The target is a type II toxin-antitoxin system PemK/MazF family toxin from Pseudomonadota.

Target sequence: MIHQWWGEPTAGDIVWCHFPDNIHPRPKPRPALILAVFDDDAPQFTVRVAYGTSQRTTALHRGEFSILRERNAAAYAAAGLSYDTKFDLKQTLDLPYSTQWFSVPPAAPHGQCPKLGVLHPSLVRAVQAAHLAAGE

Starting minibinder: MEEEEEELMEEYVRLLEEARIREIIYIALYFIRRGLSRRAFRRFVEVLRERFRNTEDEEEIEEIIREIEELYREYRRSGGRGSLRRLLLYYLLQ

Predicted structure:
Amino acid sequence: MIHQWWGEPTAGDIVWCHFPDNIHPRPKPRPALILAVFDDDAPQFTVRVAYGTSQRTTALHRGEFSILRERNAAAYAAAGLSYDTKFDLKQTLDLPYSTQWFSVPPAAPHGQCPKLGVLHPSLVRAVQAAHLAAGE
Amino acid sequence: MEEEEEELMEEYVRLLEEARIREIIYIALYFIRRGLSRRAFRRFVEVLRERFRNTEDEEEIEEIIREIEELYREYRRSGGRGSLRRLLLYYLLQ
Repeated sequence: MIHQWWGEPTAGDIVWCHFPDNIHPRPKPRPALILAVFDDDAPQFTVRVAYGTSQRTTALHRGEFSILRERNAAAYAAAGLSYDTKFDLKQTLDLPYSTQWFSVPPAAPHGQCPKLGVLHPSLVRAVQAAHLAAGE
Repeated sequence: MEEEEEELMEEYVRLLEEARIREIIYIALYFIRRGLSRRAFRRFVEVLRERFRNTEDEEEIEEIIREIEELYREYRRSGGRGSLRRLLLYYLLQ
């Protein structure tokens, strides 16, 4: 199987990710937050991503933070979200930044790349707090 | 154009007023990626330096400012490619 590699992303990018789980090794894509970019094999990048879901976005567990349209309007817009979303920093994976795991989102808002948007600076504190809580 | 730049500067002034030092690099990168003119970037640094003047972080913020200035120069030189990948892990997940 031939995979094409995407151009270099940045930590804080929100991307359209086929986040694997025990049941579906390549499920339908969802928003994921890039926490780190590893360039050891550049231009073939590996990214650490946090799982995003539109389910139960107001019922936050330890290690989670949310982006809600009514509460975080600027952040919701910057993230390119179509639904209220939460991210779980206890659920992370390191994945090749390639067509195997990342697809262009509907409407290709940033062209032919997996990018939906970016984490708004107003939520950096929430991400850092979720990260610390996830390590507890 | 000029109106858009003024709105962008108002936005970062608001964010910098309450920012913790651990958030500064990400804030800077966010605005650099949106395109800061040299004037808007210079004001960003001025606001940042004043925010931390006479605080326990005054020395640390000067080191961070030097790093941000390097990132800005690289971003301008590169046309927005590759120059921002350094140190992002450190500053987002502190």

Every structure and every effect on binding described here is predicted by computation rather than measured.

The first variant, R20D/F44M/E50R, is predicted to be severely damaging. In the starting binder, loop residue R20 rests against the target's R125 despite their shared positive charge, while F44 and E50 in helix 3 have no consistent target partner. Aspartate might seem a better match for R125, but the variant cannot be placed reliably on the target, and no single replacement can be blamed. The starting design remains the running best.

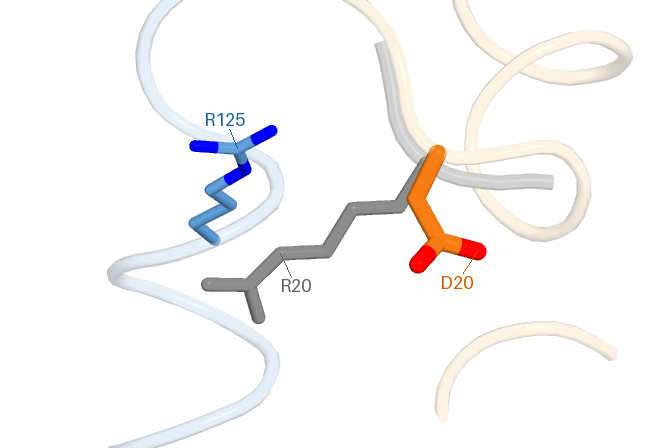
R20D beside target R125, with the old side chain in gray, the new one in orange and the target in blue. These views use one predicted model apiece and draw its polar contacts as dashes; the text goes by what most predictions agree on, which may be fewer bonds.

E23M/Y26D/L89V is also predicted to do severe damage. In binder helix 2, E23 forms a salt bridge with target R125, and Y26 lies against target G12, L119, P121 and V124. L89, in binder helix 5, touches target A36. The variant has no dependable binding arrangement, plausibly because it removes a charge pair and brings a carboxylate to a largely nonpolar patch.

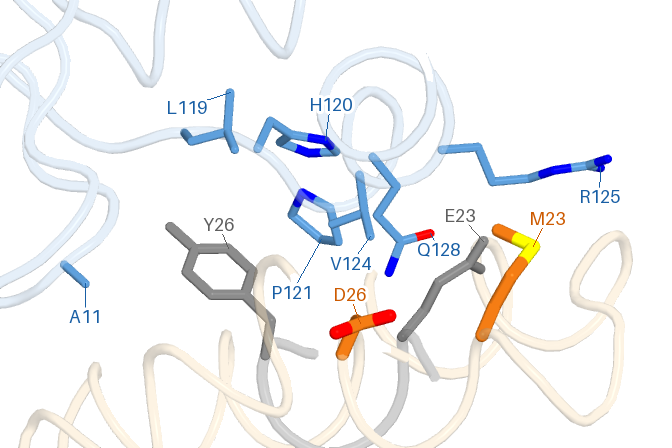
Y26D and E23M near target L119, P121, V124 and R125.

Y91R is predicted to be advantageous. In the binder's C-terminal loop, Y91 makes a backbone hydrogen bond to target Q128, whereas arginine lightly brushes target L35, A36 and F38. Binder R85 also stops packing against target E8. Such faint new contacts hardly explain the gain, though the change of neighbours suggests that the tail settles differently. Y91R is carried forward in the new running best.

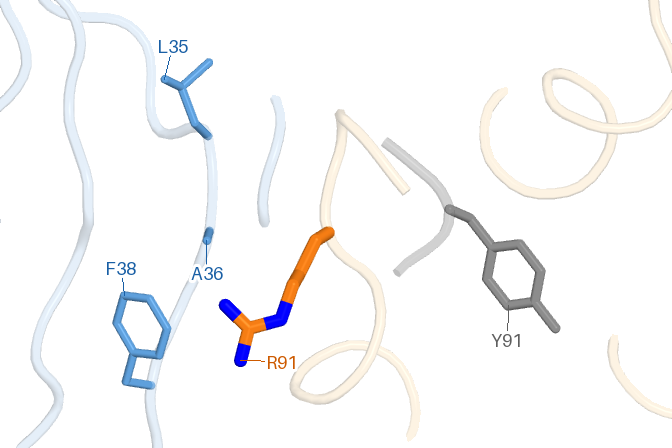
Y91R near target L35, A36 and F38, with the old binder laid onto the new pose.

For R20D/E23L/Y90R, the predicted effect is damaging. Binder D20 gains a salt bridge to target R125, while L23 gives one up and keeps only packing against V124 and R125. Where binder Y90 grazed target A11, arginine pairs with target E8 and D39 and bonds backbone to backbone with V37. Elsewhere, binder R33 loses its salt bridge to target D13. The broken charge pairs may matter more than the new ones, but the replacements cannot be judged separately here.

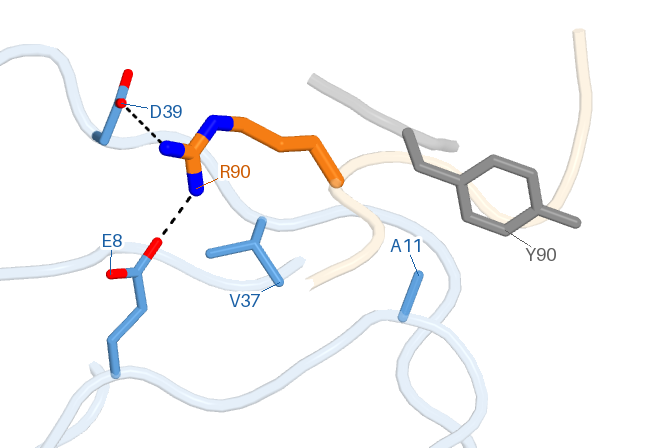
Y90R with target E8, A11, V37 and D39.

A19F is predicted to be highly damaging. The binder's small loop alanine only just reaches target R125. Phenylalanine lies against target P121 and S122, and binder L92 gains a backbone hydrogen bond to target Q128. These added contacts do not explain the loss; perhaps the loop accommodates a bulky ring poorly.

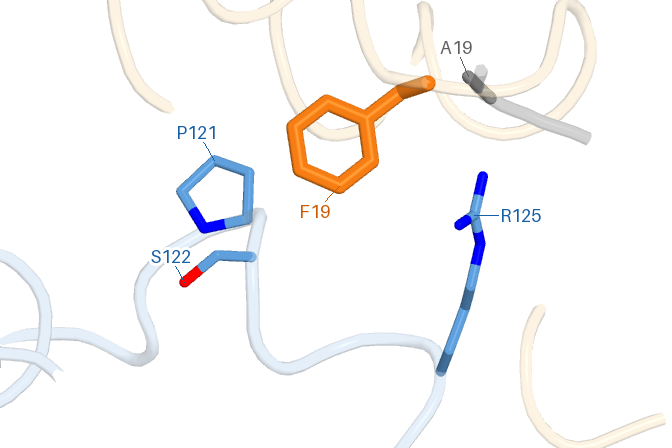
A19F with target P121, S122 and R125.

Severe damage is predicted for Y26S. The binder's tyrosine covers target G12, L119, P121 and V124 and hydrogen-bonds to the backbone of L119. With serine, no trustworthy complex emerges. Serine keeps a hydroxyl but has neither the reach nor the broad ring, so this lone replacement suggests that Y26 anchors the interface.

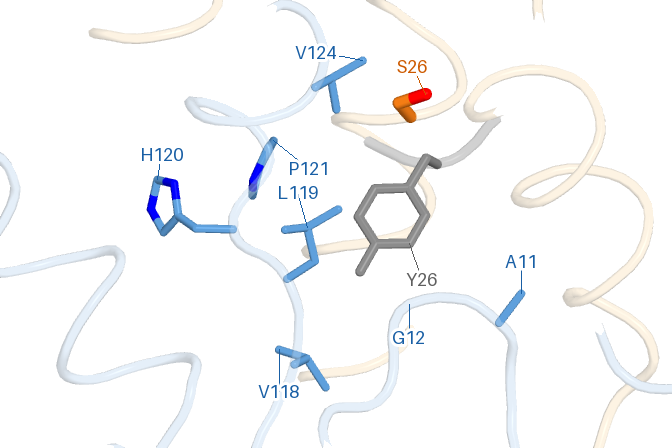
Y26S among target G12, L119, P121 and V124.

F31Y/L84T/L88K comes out as advantageous in the prediction. Binder position 31, previously without a regular partner, now grazes target P121, while position 84 loses its faint touch on target E8. In helix 5, L88 lay against target E8, V37 and F45, and lysine keeps only F45. Binder I27 also comes to rest on target P121. Lysine's hydrocarbon stem and charged tip may suit an aromatic residue with acidic neighbours, but the credit belongs to the set. All three replacements join Y91R in the running best.

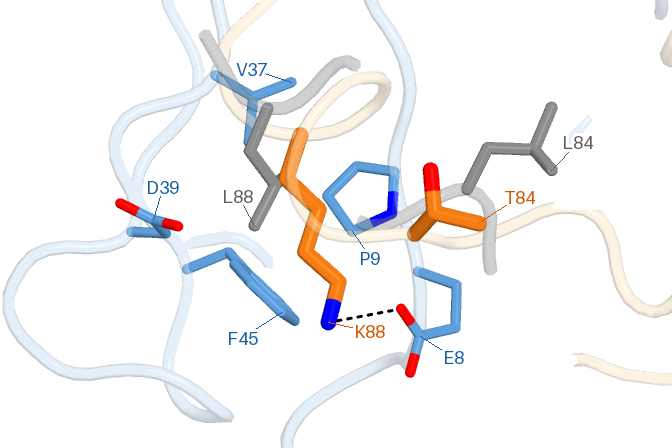
L88K and L84T near target E8, V37, D39 and F45.

L15Y is predicted to be tolerated, with essentially no change. In binder helix 1, leucine touches target P121 and S122, and tyrosine extends this to H120. Binder R22 gains a backbone hydrogen bond to target Q128, but binder Y26 and I27 both lose their hold on P121. The gains and losses may cancel, and the running best keeps leucine.

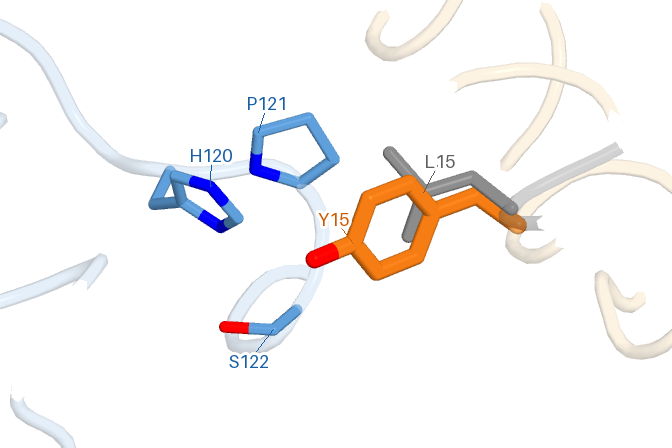
L15Y with target H120, P121 and S122.

On its own, R20D is predicted to be strongly damaging. The binder's arginine lies along target R125, which the shorter aspartate scarcely reaches, and this time no salt bridge forms. Binder I27, L87 and L93 also lose contact with target P121, T10 and V127, respectively. Reversing a charge to relieve an apparent repulsion can cost packing without delivering a charge pair.

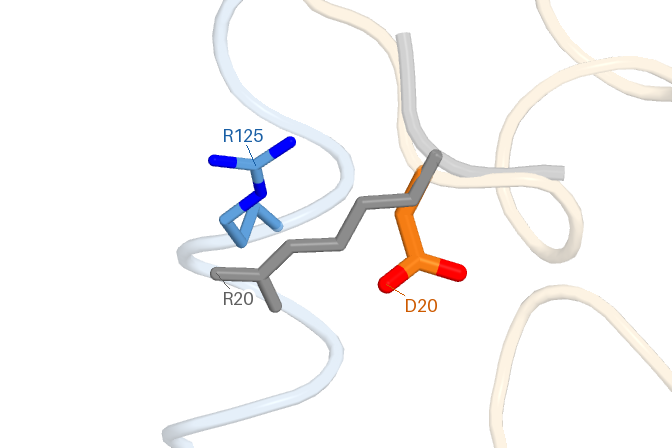
R20D next to target R125.

The prediction for Y26V/R91F/L93G is damaging. The binder shifts on the target, and position 91 trades arginine's contacts with target A36 and F38 for a nonpolar site formed by A11, G12, L35, L119 and V127. However, V26 keeps only target V124 among tyrosine's partners, and G93 gives up leucine's packing on target L35, V127 and H131. The phenylalanine may partly compensate for the two trimmed side chains.

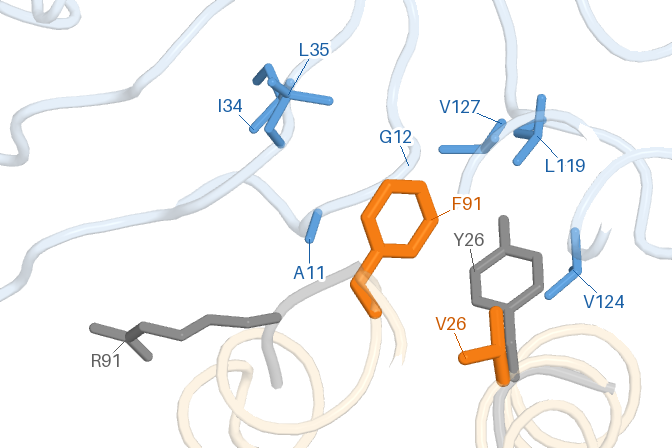
R91F and Y26V near target A11, L35, L119, V124 and V127, with the old binder laid onto the new pose.

R33W is predicted to be damaging as well. From binder helix 2, arginine touches target T10 and forms a salt bridge with D13, although the target's positive K115 is close by. Tryptophan merely skims T10, K115 and V118. It seems to sacrifice a useful charge pair without finding a snug site for its ring.

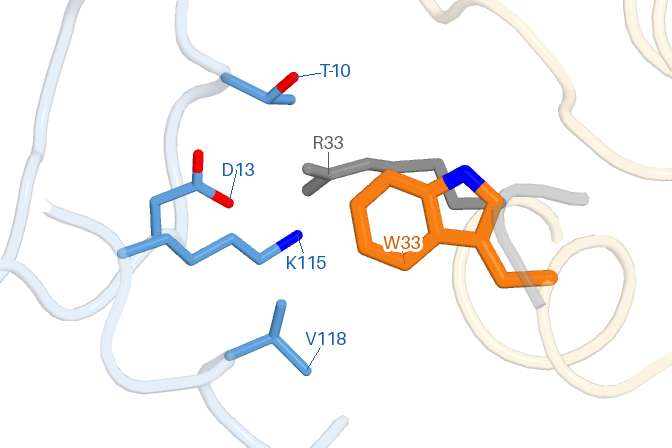
R33W with target T10, D13, K115 and V118.

With A19W, the predicted damage is large. Like alanine, tryptophan makes only glancing contact with target R125. Binder E11 gains a hydrogen bond to target H120, and binder L87 leaves target T10, small changes that do not account for the outcome. Together with A19F, this suggests that large aromatic residues disturb the binder's loop.

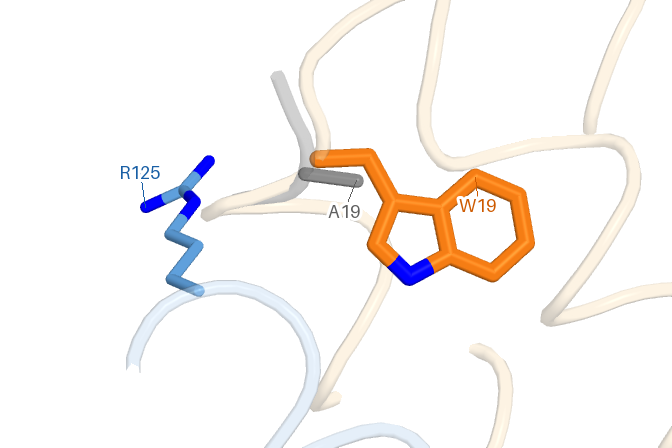
A19W beside target R125.

R20L/K88S/R91L is predicted to be severely damaging. Binder L20 still rests on target R125, but S88 exchanges lysine's packing on target F45 for faint contacts with A11, L35 and A36. L91 loses arginine's contacts with target A36 and F38 and finds no lasting substitute, and binder L93 comes away from target L35 and H131. A loosened C-terminal segment is one plausible cause, though R20L may also contribute.

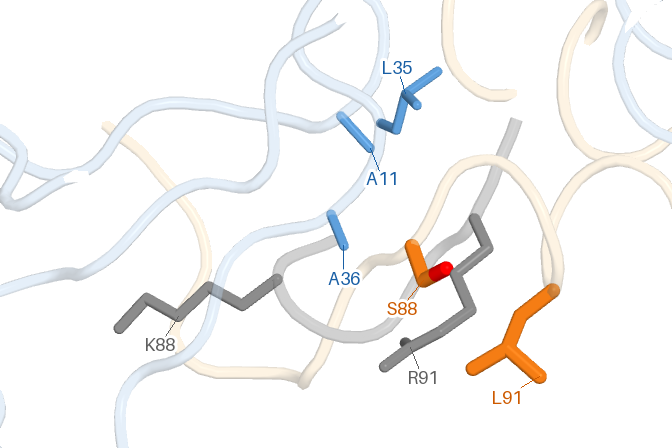
K88S and R91L near target A11, L35 and A36, with the old binder laid onto the new pose.

Heavy damage is likewise predicted for A19E/L92D/L93S. In the running best, L92 nestles among target L33, L35, L119 and V127 and shares a backbone hydrogen bond with L35, while binder L93 covers target L35, V127 and H131. The variant's position on the target is uncertain. Charged and polar side chains probably suit this greasy surface poorly, but their effect cannot be separated from that of A19E.

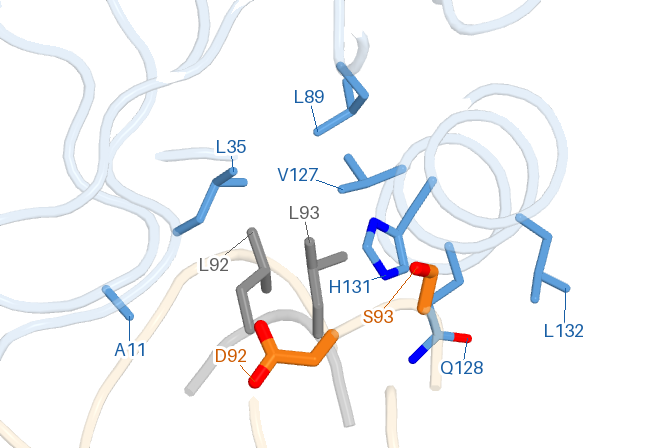
L92D and L93S near target L35, V127, Q128 and H131, with the variant laid onto the earlier design's pose.

R20S is predicted to be damaging. Serine removes the like-charge pairing with target R125 but also most of the contact, and the new contacts of binder T84 with target E8 and T10 apparently do not compensate. As with aspartate, the inference is that arginine's long side chain, or its influence on the binder's loop, outweighs any repulsion.

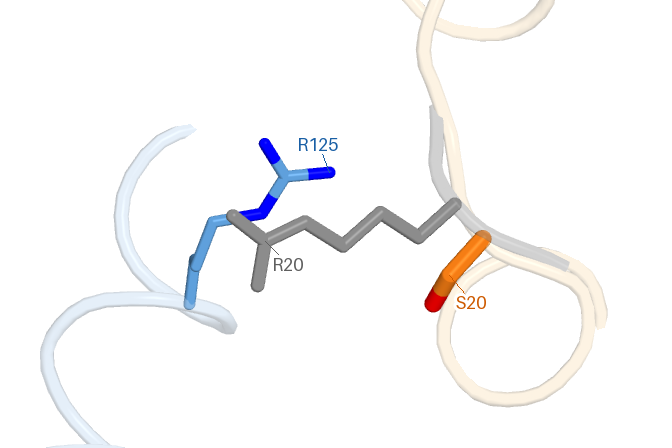
R20S beside target R125.

For E23Q/Y30V/L92E, the predicted effect is very damaging, and no reliable docked structure results. Glutamine cannot keep the salt bridge from binder E23 to target R125. Valine has much less surface than Y30 to spread over target V118, H120 and P121, and glutamate brings a charge to the hydrophobic site of binder L92. Any or all of these could be responsible.

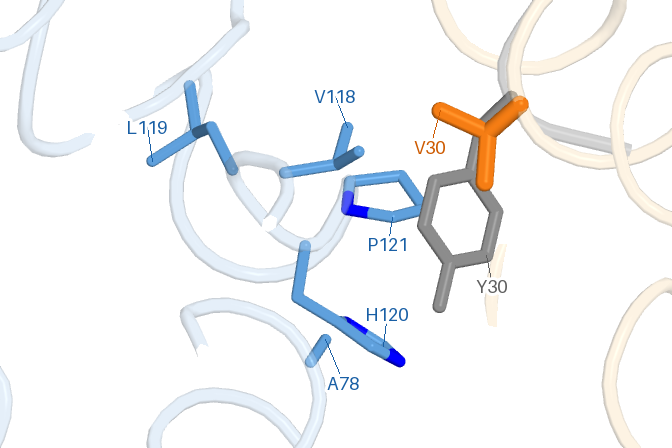
Y30V near target V118, H120 and P121, with the variant laid onto the earlier design's pose.

L87W is predicted to be tolerated, bringing no clear gain or loss. Leucine in binder helix 5 sits against target T10, which tryptophan only brushes, while binder K88 picks up contact with target E8. One contact may offset the other, and the running best is unchanged.

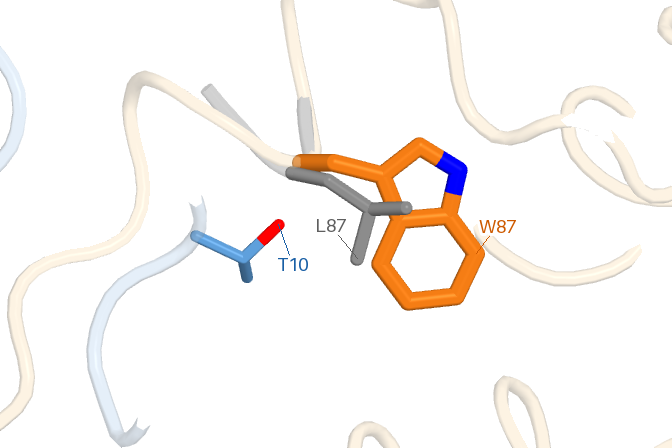
L87W beside target T10.

The overall best design carries F31Y/L84T/L88K/Y91R and is predicted to bind better than the starting design, with a confidently modelled interface.

Final sequence: MEEEEEELMEEYVRLLEEARIREIIYIALYYIRRGLSRRAFRRFVEVLRERFRNTEDEEEIEEIIREIEELYREYRRSGGRGSTRRLKLYRLLQ

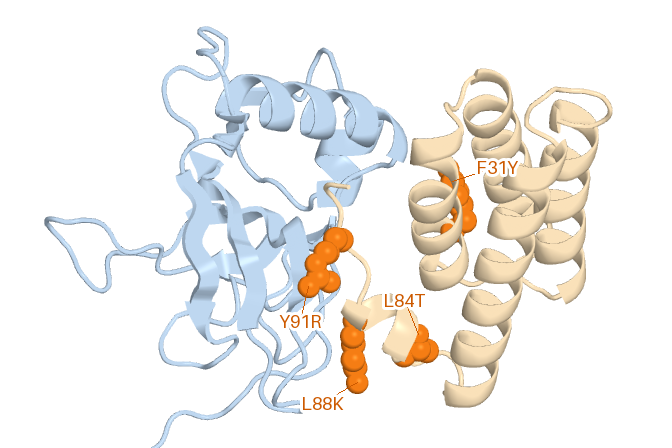
The whole final complex, with the target in pale blue, the binder in pale orange and the side chains that differ from the start as orange spheres.

The predictions favor a binder that holds this target with both helix 2 and its C-terminal tail. On the helix, the clearest case is for tyrosine at position 26, covering the target's nonpolar patch around L119, P121 and V124. Arginine at 33 is favored opposite target D13. Binder E23, paired with target R125, and Y30, spread over target V118, H120 and P121, also look worth keeping, as do the hydrophobic tail residues L92 and L93 around target L35 and V127, although these four are changed only in combinations. Arginine is preferred to tyrosine at binder position 91, near target A36 and F38, and Y31, T84 and K88 are favored as a group.

In the binder loop facing target R125, the predictions favor a small alanine at 19 and a long arginine at 20, despite the like charges. Positions 15 and 87 accept the larger aromatic residues tried, without benefit. The changes to avoid, on these predictions, are bulky rings at binder positions 19 and 33, shorter side chains at 20 and 26, and probably acidic or small polar residues in place of L92 and L93.